Nanobody variants against acylphosphatase

The target was acylphosphatase, with the sequence: MINYHLLVAGRVQGVGFRWATLEIANELGLVGWVKNRADGQVEIVVQGQHAAVRTFLKRIQAGPNRWAQVDRVQVKQENLADFADFSIREGF

The starting nanobody, numbered sequentially and not by an antibody scheme, was: QLQLVESGGGLVQAGGSLRLSCTASGSYDYAGWFRQGPGKEREFVAYIRTSTGRTYYADSVKGRFTISRDNAKNTLYLQMNSLKSEDTAVYYCAALGGPGGIKEVWGKGTRVTVSS

The predicted pose of the binder on its target:
């Protein structure tokens, strides 16, 4: 089990990014959250099995849908936390 | 232009049920419900992907809430059973769609108050 904190820069708000992220996380059995930041970035905390988290990261880096343009992903490993699901949080 | 109108909010006793509706003026691929309780951040409740019928729920509502869609009426529903005081919130319908591409669209919300 591993926890990654991601900051995603690019054309990533208003393009369905958070919905696509939610679908990918559910497909991979991952927990955590995604939200829009005021600075225009998308912030993600994703937790689960190492291979699934790695796959998630690759799909985010490539753009989780065809309308998003991902320019950069900052990754920081964090301590495990208690999550019951993967959710979209405030940042609308 | 895609527009969403929620209805069905109101006052209900704990343990009761309420059904929210969201009527859309156009097509969309993803739609769902979010809520914002007093002093809290807006949070995900449930969504459906219309092309597949796949549904996803926040853990706090699994087994109590059901999202569904009436394609003929272009209307999204949220059936809320076994309501608790912590379900008190403004409920928002949201969707991804619209002419010429993907666009996030939000309704104005409908208030649900759960009293004991």

All structures and effects described here came from computation, and none was measured in an experiment.

Trial 1 made the mutation Glu104Trp in the binder's CDR3 loop. Predicted affinity was lower. Neither the starting design nor the variant could be placed reliably on the target, so no contacts explained the cost of exchanging an acid for a bulky aromatic. The starting design remained the incumbent, the best design so far and the basis for the next trial.

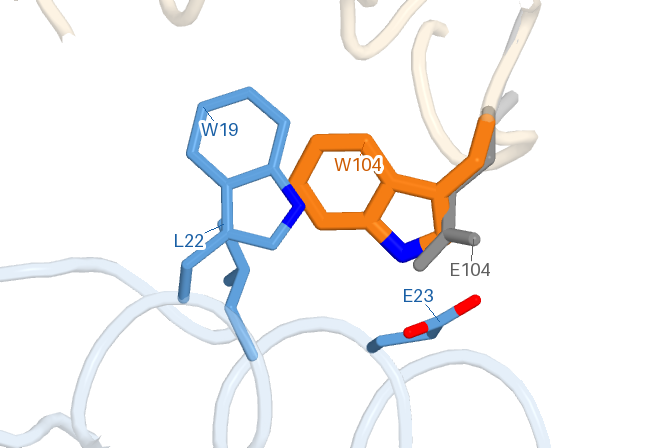
Glu104Trp near target Trp19, Leu22 and Glu23, with the old binder laid onto the new pose, the old side chain gray, the new one orange and target residues blue. Each close-up shows one of several predicted models, with close polar atoms joined by dashes; the description keeps to bonds found in a majority of the models.

Trial 2 tested Leu96Phe, also in CDR3, and predicted binding was improved. There was now a credible pose, in which the phenylalanine lay against target Val15, Gly16, Trp19 and Trp67. A broad ring plausibly suited this largely nonpolar patch, although the leucine had no dependable contacts for comparison. The variant became the incumbent.

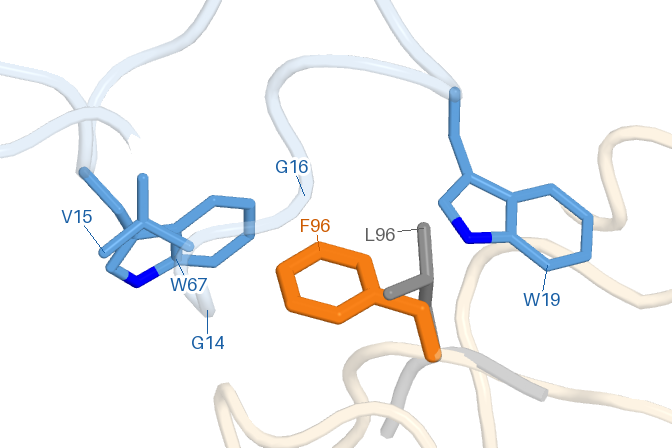
Leu96Phe with target Val15, Gly16, Trp19 and Trp67.

Trial 3 paired Tyr47Phe with Tyr56Gln, at either end of CDR2. Predicted binding was essentially unchanged. Binder Phe47 still touched target Trp19, Leu22 and Glu23, but without a hydroxyl it lost the hydrogen bond to the Glu23 backbone. Binder Gln56 kept target Asn26 as a neighbour and exchanged Glu23 for Leu22. The ring at position 47 seemed more important than its hydroxyl, though the mutations could have offset each other. Neither was kept.

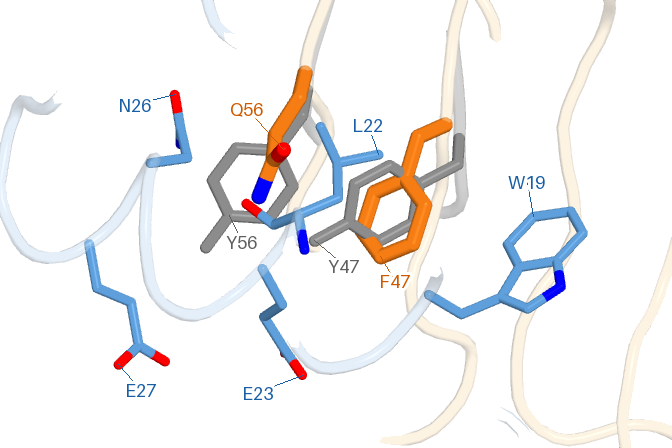
Tyr47Phe and Tyr56Gln beside target Trp19, Leu22, Glu23 and Asn26.

In trial 4, Phe96Asp lowered predicted affinity. The aspartate reached target Gly16 and Trp19 but no longer Val15 or Trp67. Binder Tyr30 gained contact with target Gly16 and Ala20, while hydrogen bonds disappeared from binder Tyr30 and Tyr47 to target Glu23, and from binder Asp59 to target Asp85. A short, charged side chain was probably costly to bury against the nonpolar patch. Phe96 stayed.

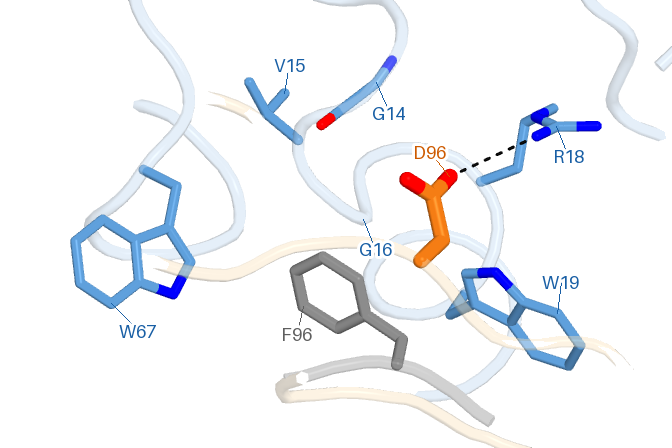
Phe96Asp among target Val15, Gly16, Arg18, Trp19 and Trp67.

Trial 5 combined Arg49Tyr and Arg54Asn in CDR2, and predicted binding was reduced. In the incumbent, Arg49 formed a salt bridge with target Glu23, and Arg54 formed one with target Glu27, a helical turn away. The variant had no trustworthy pose. Removing the positive charges opposite this acidic face was a likely cause, but the trial could not apportion the loss. Both arginines were retained.

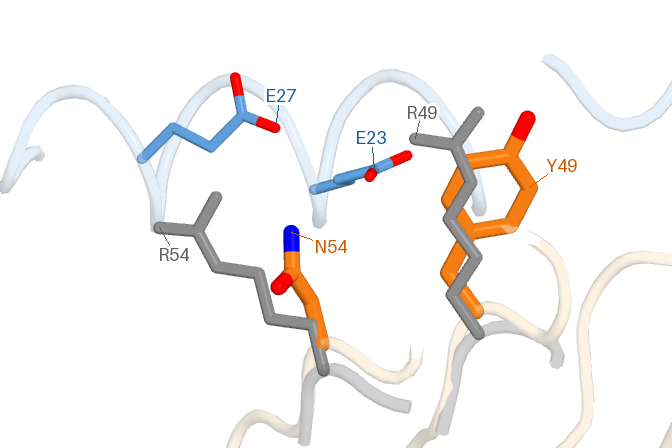
Arg49Tyr and Arg54Asn with target Glu23 and Glu27.

Trial 6 introduced Ala95Tyr at the base of CDR3. The variant had lower predicted affinity. The alanine only grazed target Trp19, and the much larger tyrosine did no more. Elsewhere, binder Glu41 gained a salt bridge with target Arg89, and the backbone of binder Asp59 lost its hydrogen bond to target Asp85. The local contacts did not explain the result, and the incumbent stood.

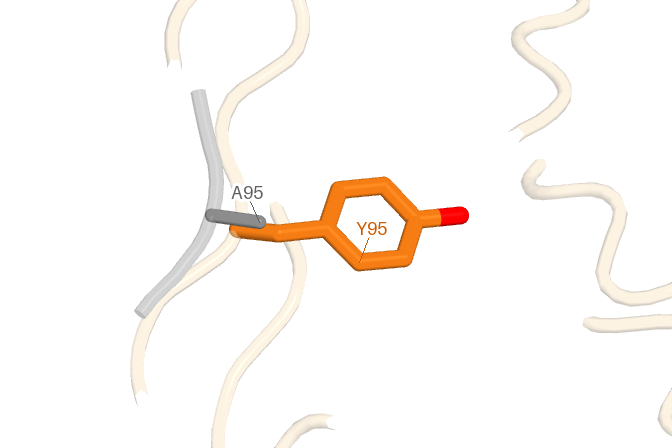
Ala95Tyr, with no target residue close enough to be drawn.

Trial 7 made Tyr47Arg and Glu104Gln together, which greatly reduced predicted binding. Binder Tyr47 had covered Trp19, Leu22 and Glu23 on the target helix. Binder Glu104 had formed a salt bridge with target Arg18 and a hydrogen bond to Trp19. No reliable pose emerged for the variant. Losing the aromatic surface, the charge pair or both could have been responsible, and the mutations were dropped.

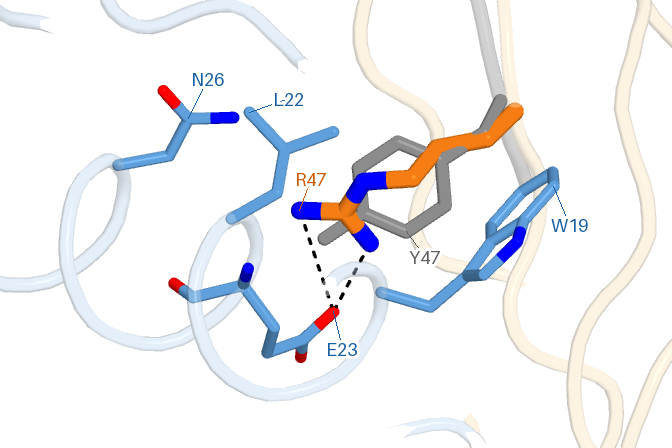
Tyr47Arg near target Trp19, Leu22, Glu23 and Asn26.

With Ile102Thr and Glu104Ala, both in CDR3, trial 8 gave lower predicted affinity. The binder adopted a different pose. Its Ile102 had rested on target Trp67, whereas Thr102 lay against target Asn26. Binder Ala104 merely brushed target Trp19 and Glu23, without the glutamate's salt bridge or hydrogen bond. One or both original side chains may have helped to orient the loop, and both were kept.

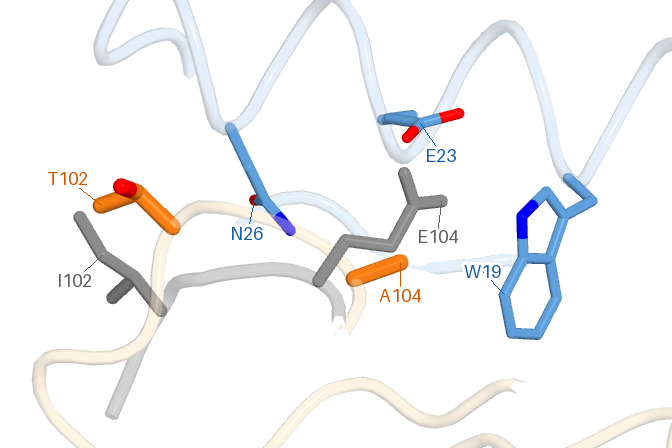
Glu104Ala and Ile102Thr with target Trp19, Glu23 and Asn26, the old binder laid onto the new pose.

Trial 9 tested Arg49Tyr alone. Predicted affinity was much lower. A neutral tyrosine could not reproduce the salt bridge with target Glu23, and the variant's placement became uncertain. This isolated binder Arg49 as important, probably for its charge. The contacts did not show why the loss had been milder alongside Arg54Asn in trial 5. The incumbent was retained.

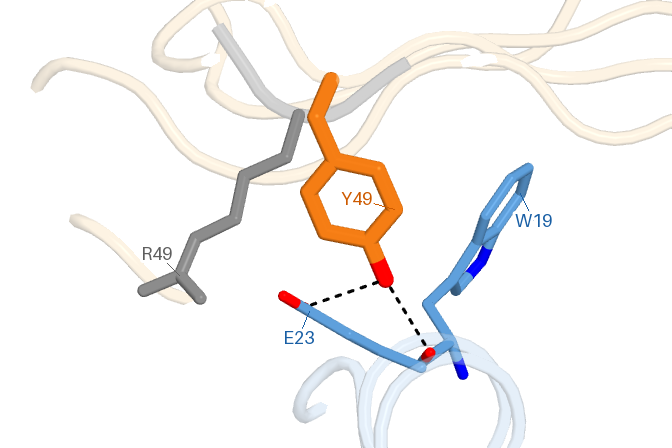
Arg49Tyr beside target Trp19 and Glu23.

Trial 10 combined Phe96Thr with Ile102Pro, and predicted affinity was higher. Binder Thr96 touched only target Trp19, but Pro102 met both Val15 and Trp67 of the target, where isoleucine had met only Trp67. Binder Tyr47 lost its hydrogen bond to the backbone of target Glu23, and binder Tyr56 lost contact with that residue. Proline may have stiffened the glycine-rich CDR3 while covering part of the patch that phenylalanine vacated. Neither mutation could be credited alone, and both entered the new incumbent.

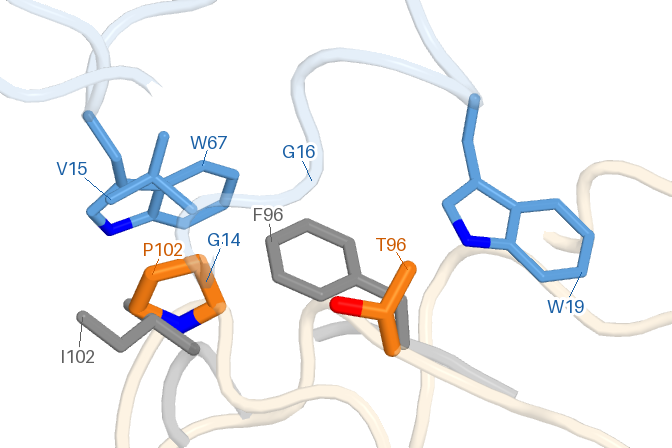
Phe96Thr and Ile102Pro with target Val15, Gly16, Trp19 and Trp67.

Trial 11 made Tyr56Gln by itself. Predicted binding was sharply reduced. Glutamine touched target Asn26 just as tyrosine had, but binder Phe44 and Asp59 lost their packing with target Ser87 and Ala84, respectively, and binder Glu104 lost its hydrogen bond to target Trp19. The same mutation had been tolerated in trial 3, with different residues at binder positions 47, 96 and 102, so its cost apparently depended on the surrounding sequence. Tyr56 stayed.

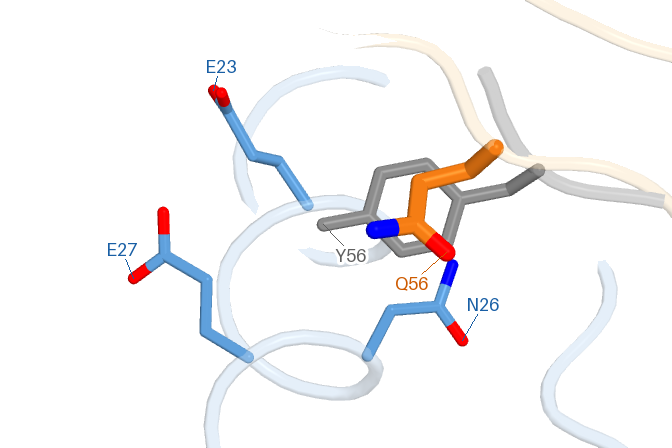
Tyr56Gln near target Glu23, Asn26 and Glu27.

In trial 12, Tyr56Glu gave far lower predicted affinity. The tyrosine had leaned on target Asn26, and the variant could not be positioned with confidence. Because target Glu23 and Glu27 lay nearby, charge repulsion was plausible. However, neutral glutamine had also fared badly in this incumbent, so losing the ring may have been enough. The mutation was discarded.

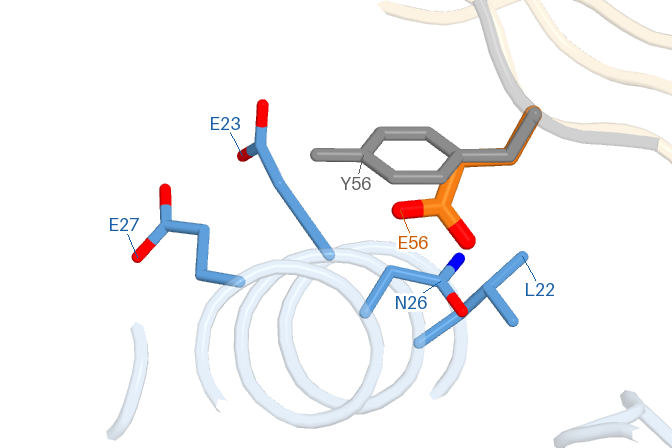
Tyr56Glu with target Leu22, Glu23, Asn26 and Glu27, the variant laid onto the earlier design's pose.

Trial 13 joined Tyr30Ile in CDR1 with Tyr56His, and predicted binding was reduced. Binder Ile30 touched target Trp19 and Glu23 but lacked tyrosine's hydrogen bond to the latter. Binder His56 added a hydrogen bond to target Asn26, and another formed between the backbones of binder Pro102 and target Gly16. Meanwhile, binder Asp59 lost packing with target Ala84 and Asp85, and binder Glu104 lost its hydrogen bond to target Trp19. The new bonds apparently did not repay these losses, and neither mutation was kept.

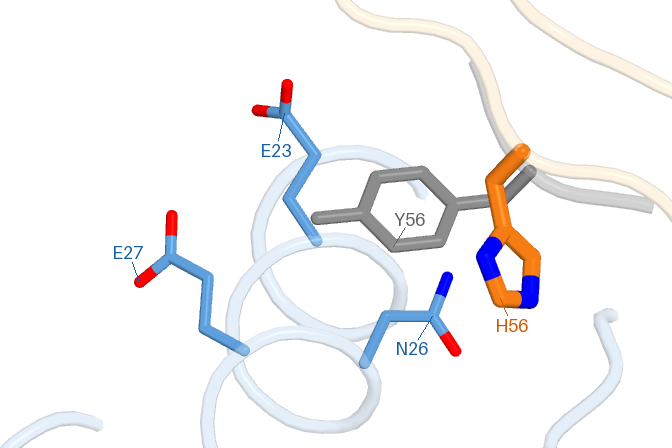
Tyr56His beside target Glu23, Asn26 and Glu27.

Trial 14 introduced Thr96Arg. Predicted affinity was much lower. Threonine had sat against target Trp19, whereas the arginine variant had no dependable pose. Taken with the aspartate of trial 4, this suggested that the site tolerated charge of either sign poorly. The incumbent kept Thr96.

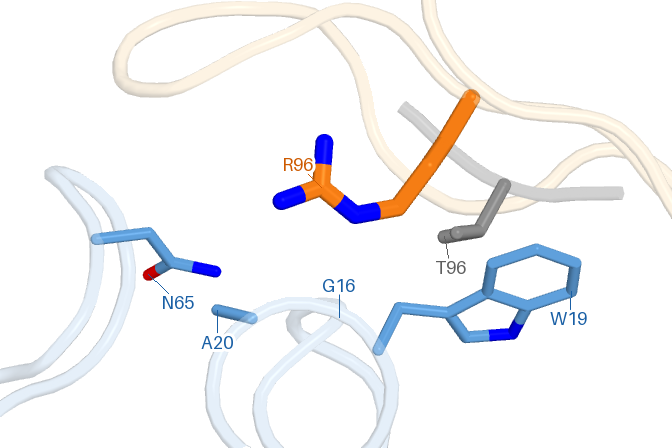
Thr96Arg among target Gly16, Trp19, Ala20 and Asn65.

Trial 15 paired Thr96Leu with Pro102Val, and predicted binding was strongly reduced. Binder Leu96 touched target Gly16 as well as Trp19, and Val102 kept proline's contacts with target Val15 and Trp67, so local packing did not explain the loss. Farther away, binder Asp59 lost its hold on target Ala84 and Asp85, while binder Glu41 gained a salt bridge with target Arg89. An altered CDR3 may have shifted how the whole binder sat. The incumbent stood.

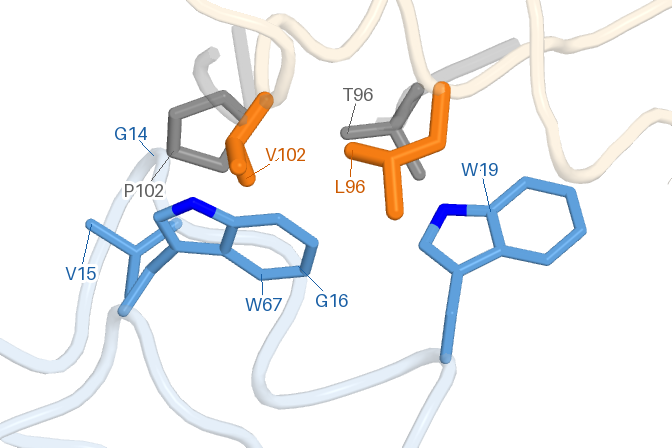
Pro102Val and Thr96Leu with target Val15, Gly16, Trp19 and Trp67.

In trial 16, Arg54Lys and Thr96Asn together improved predicted binding. Lysine preserved the salt bridge with target Glu27, and asparagine, small and uncharged like threonine, preserved the contact with target Trp19. Binder Tyr56 regained contact with target Glu23, while binder Tyr30 lost its hydrogen bond to that residue. These modest changes did not clearly explain the gain or assign it to either mutation. Both were carried into the new incumbent.

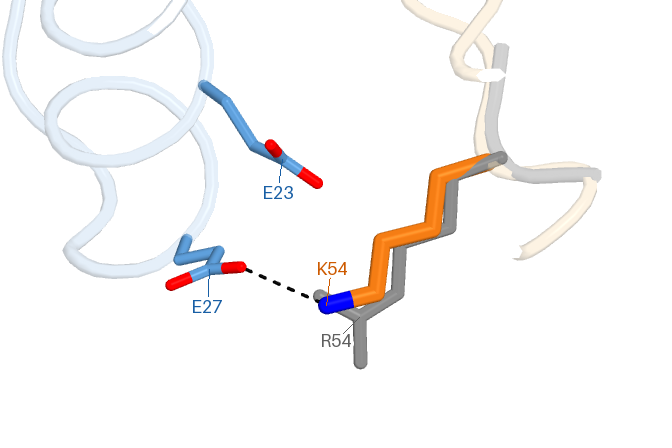
Arg54Lys near target Glu23 and Glu27.

Trial 17 tested Tyr30Phe with Tyr47Trp. Predicted affinity was far lower. Binder Tyr30 had lain against target Trp19 and Ala20, while binder Tyr47 had covered target Trp19, Leu22 and Glu23 and hydrogen-bonded to Glu23. The variant had no reliable pose, although both positions remained aromatic. Tryptophan may have been too bulky against the helix, but the missing hydroxyl at position 30 could also have mattered. Neither mutation was adopted.

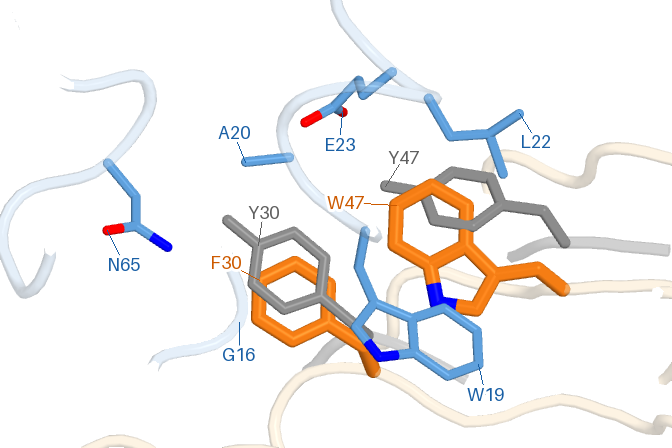
Tyr47Trp and Tyr30Phe with target Trp19, Ala20, Leu22 and Glu23.

The best design overall came from trial 16 and differed from the start by Arg54Lys, Leu96Asn and Ile102Pro. Its predicted affinity was much higher than that of the start, and its interface was modelled with moderate confidence.

Its sequence was: QLQLVESGGGLVQAGGSLRLSCTASGSYDYAGWFRQGPGKEREFVAYIRTSTGKTYYADSVKGRFTISRDNAKNTLYLQMNSLKSEDTAVYYCAANGGPGGPKEVWGKGTRVTVSS

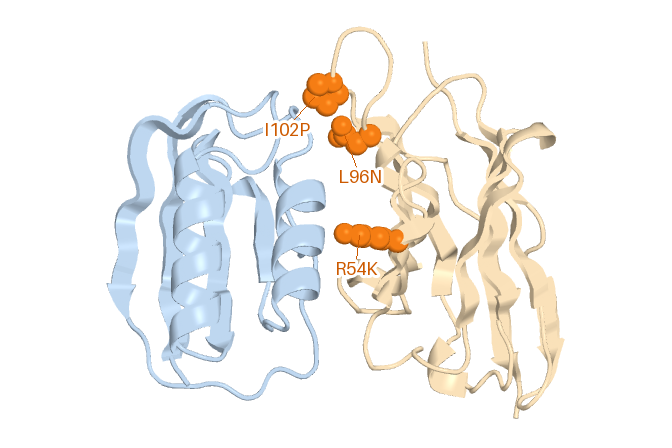
The whole final complex, with the target pale blue, the binder pale orange and the side chains that differ from the start as orange spheres.

The predictions favored a binder that surrounded target Trp19 and matched the charges along its helix. Binder Tyr30, Phe34, Tyr47, Ala94 and Asn96 gathered around that tryptophan. Positive side chains at binder positions 49 and 54 paired with target Glu23 and Glu27, while binder Glu104 paired with target Arg18 and hydrogen-bonded to Trp19. Tyrosines at binder positions 47 and 56 suited the helix surface, with phenylalanine at 47 tolerated in one combination. In CDR3, the favored pairing was a small, neutral polar residue at 96 with proline at 102 against target Val15 and Trp67. The binder's framework added contacts that no mutation tested directly: Asp59 with target Ala84 and Asp85, Phe44 with target Leu22 and Ser87, and Phe34, Arg42 and Trp106 with target Phe92.

The predictions disfavored a charge at binder position 96, tyrosine at 49 or 95, tryptophan at 104, and glutamate at 56, where glutamine was also risky. Designs with arginine or tryptophan at 47, or without Tyr30, fared poorly too, although those mutations were only tested alongside others.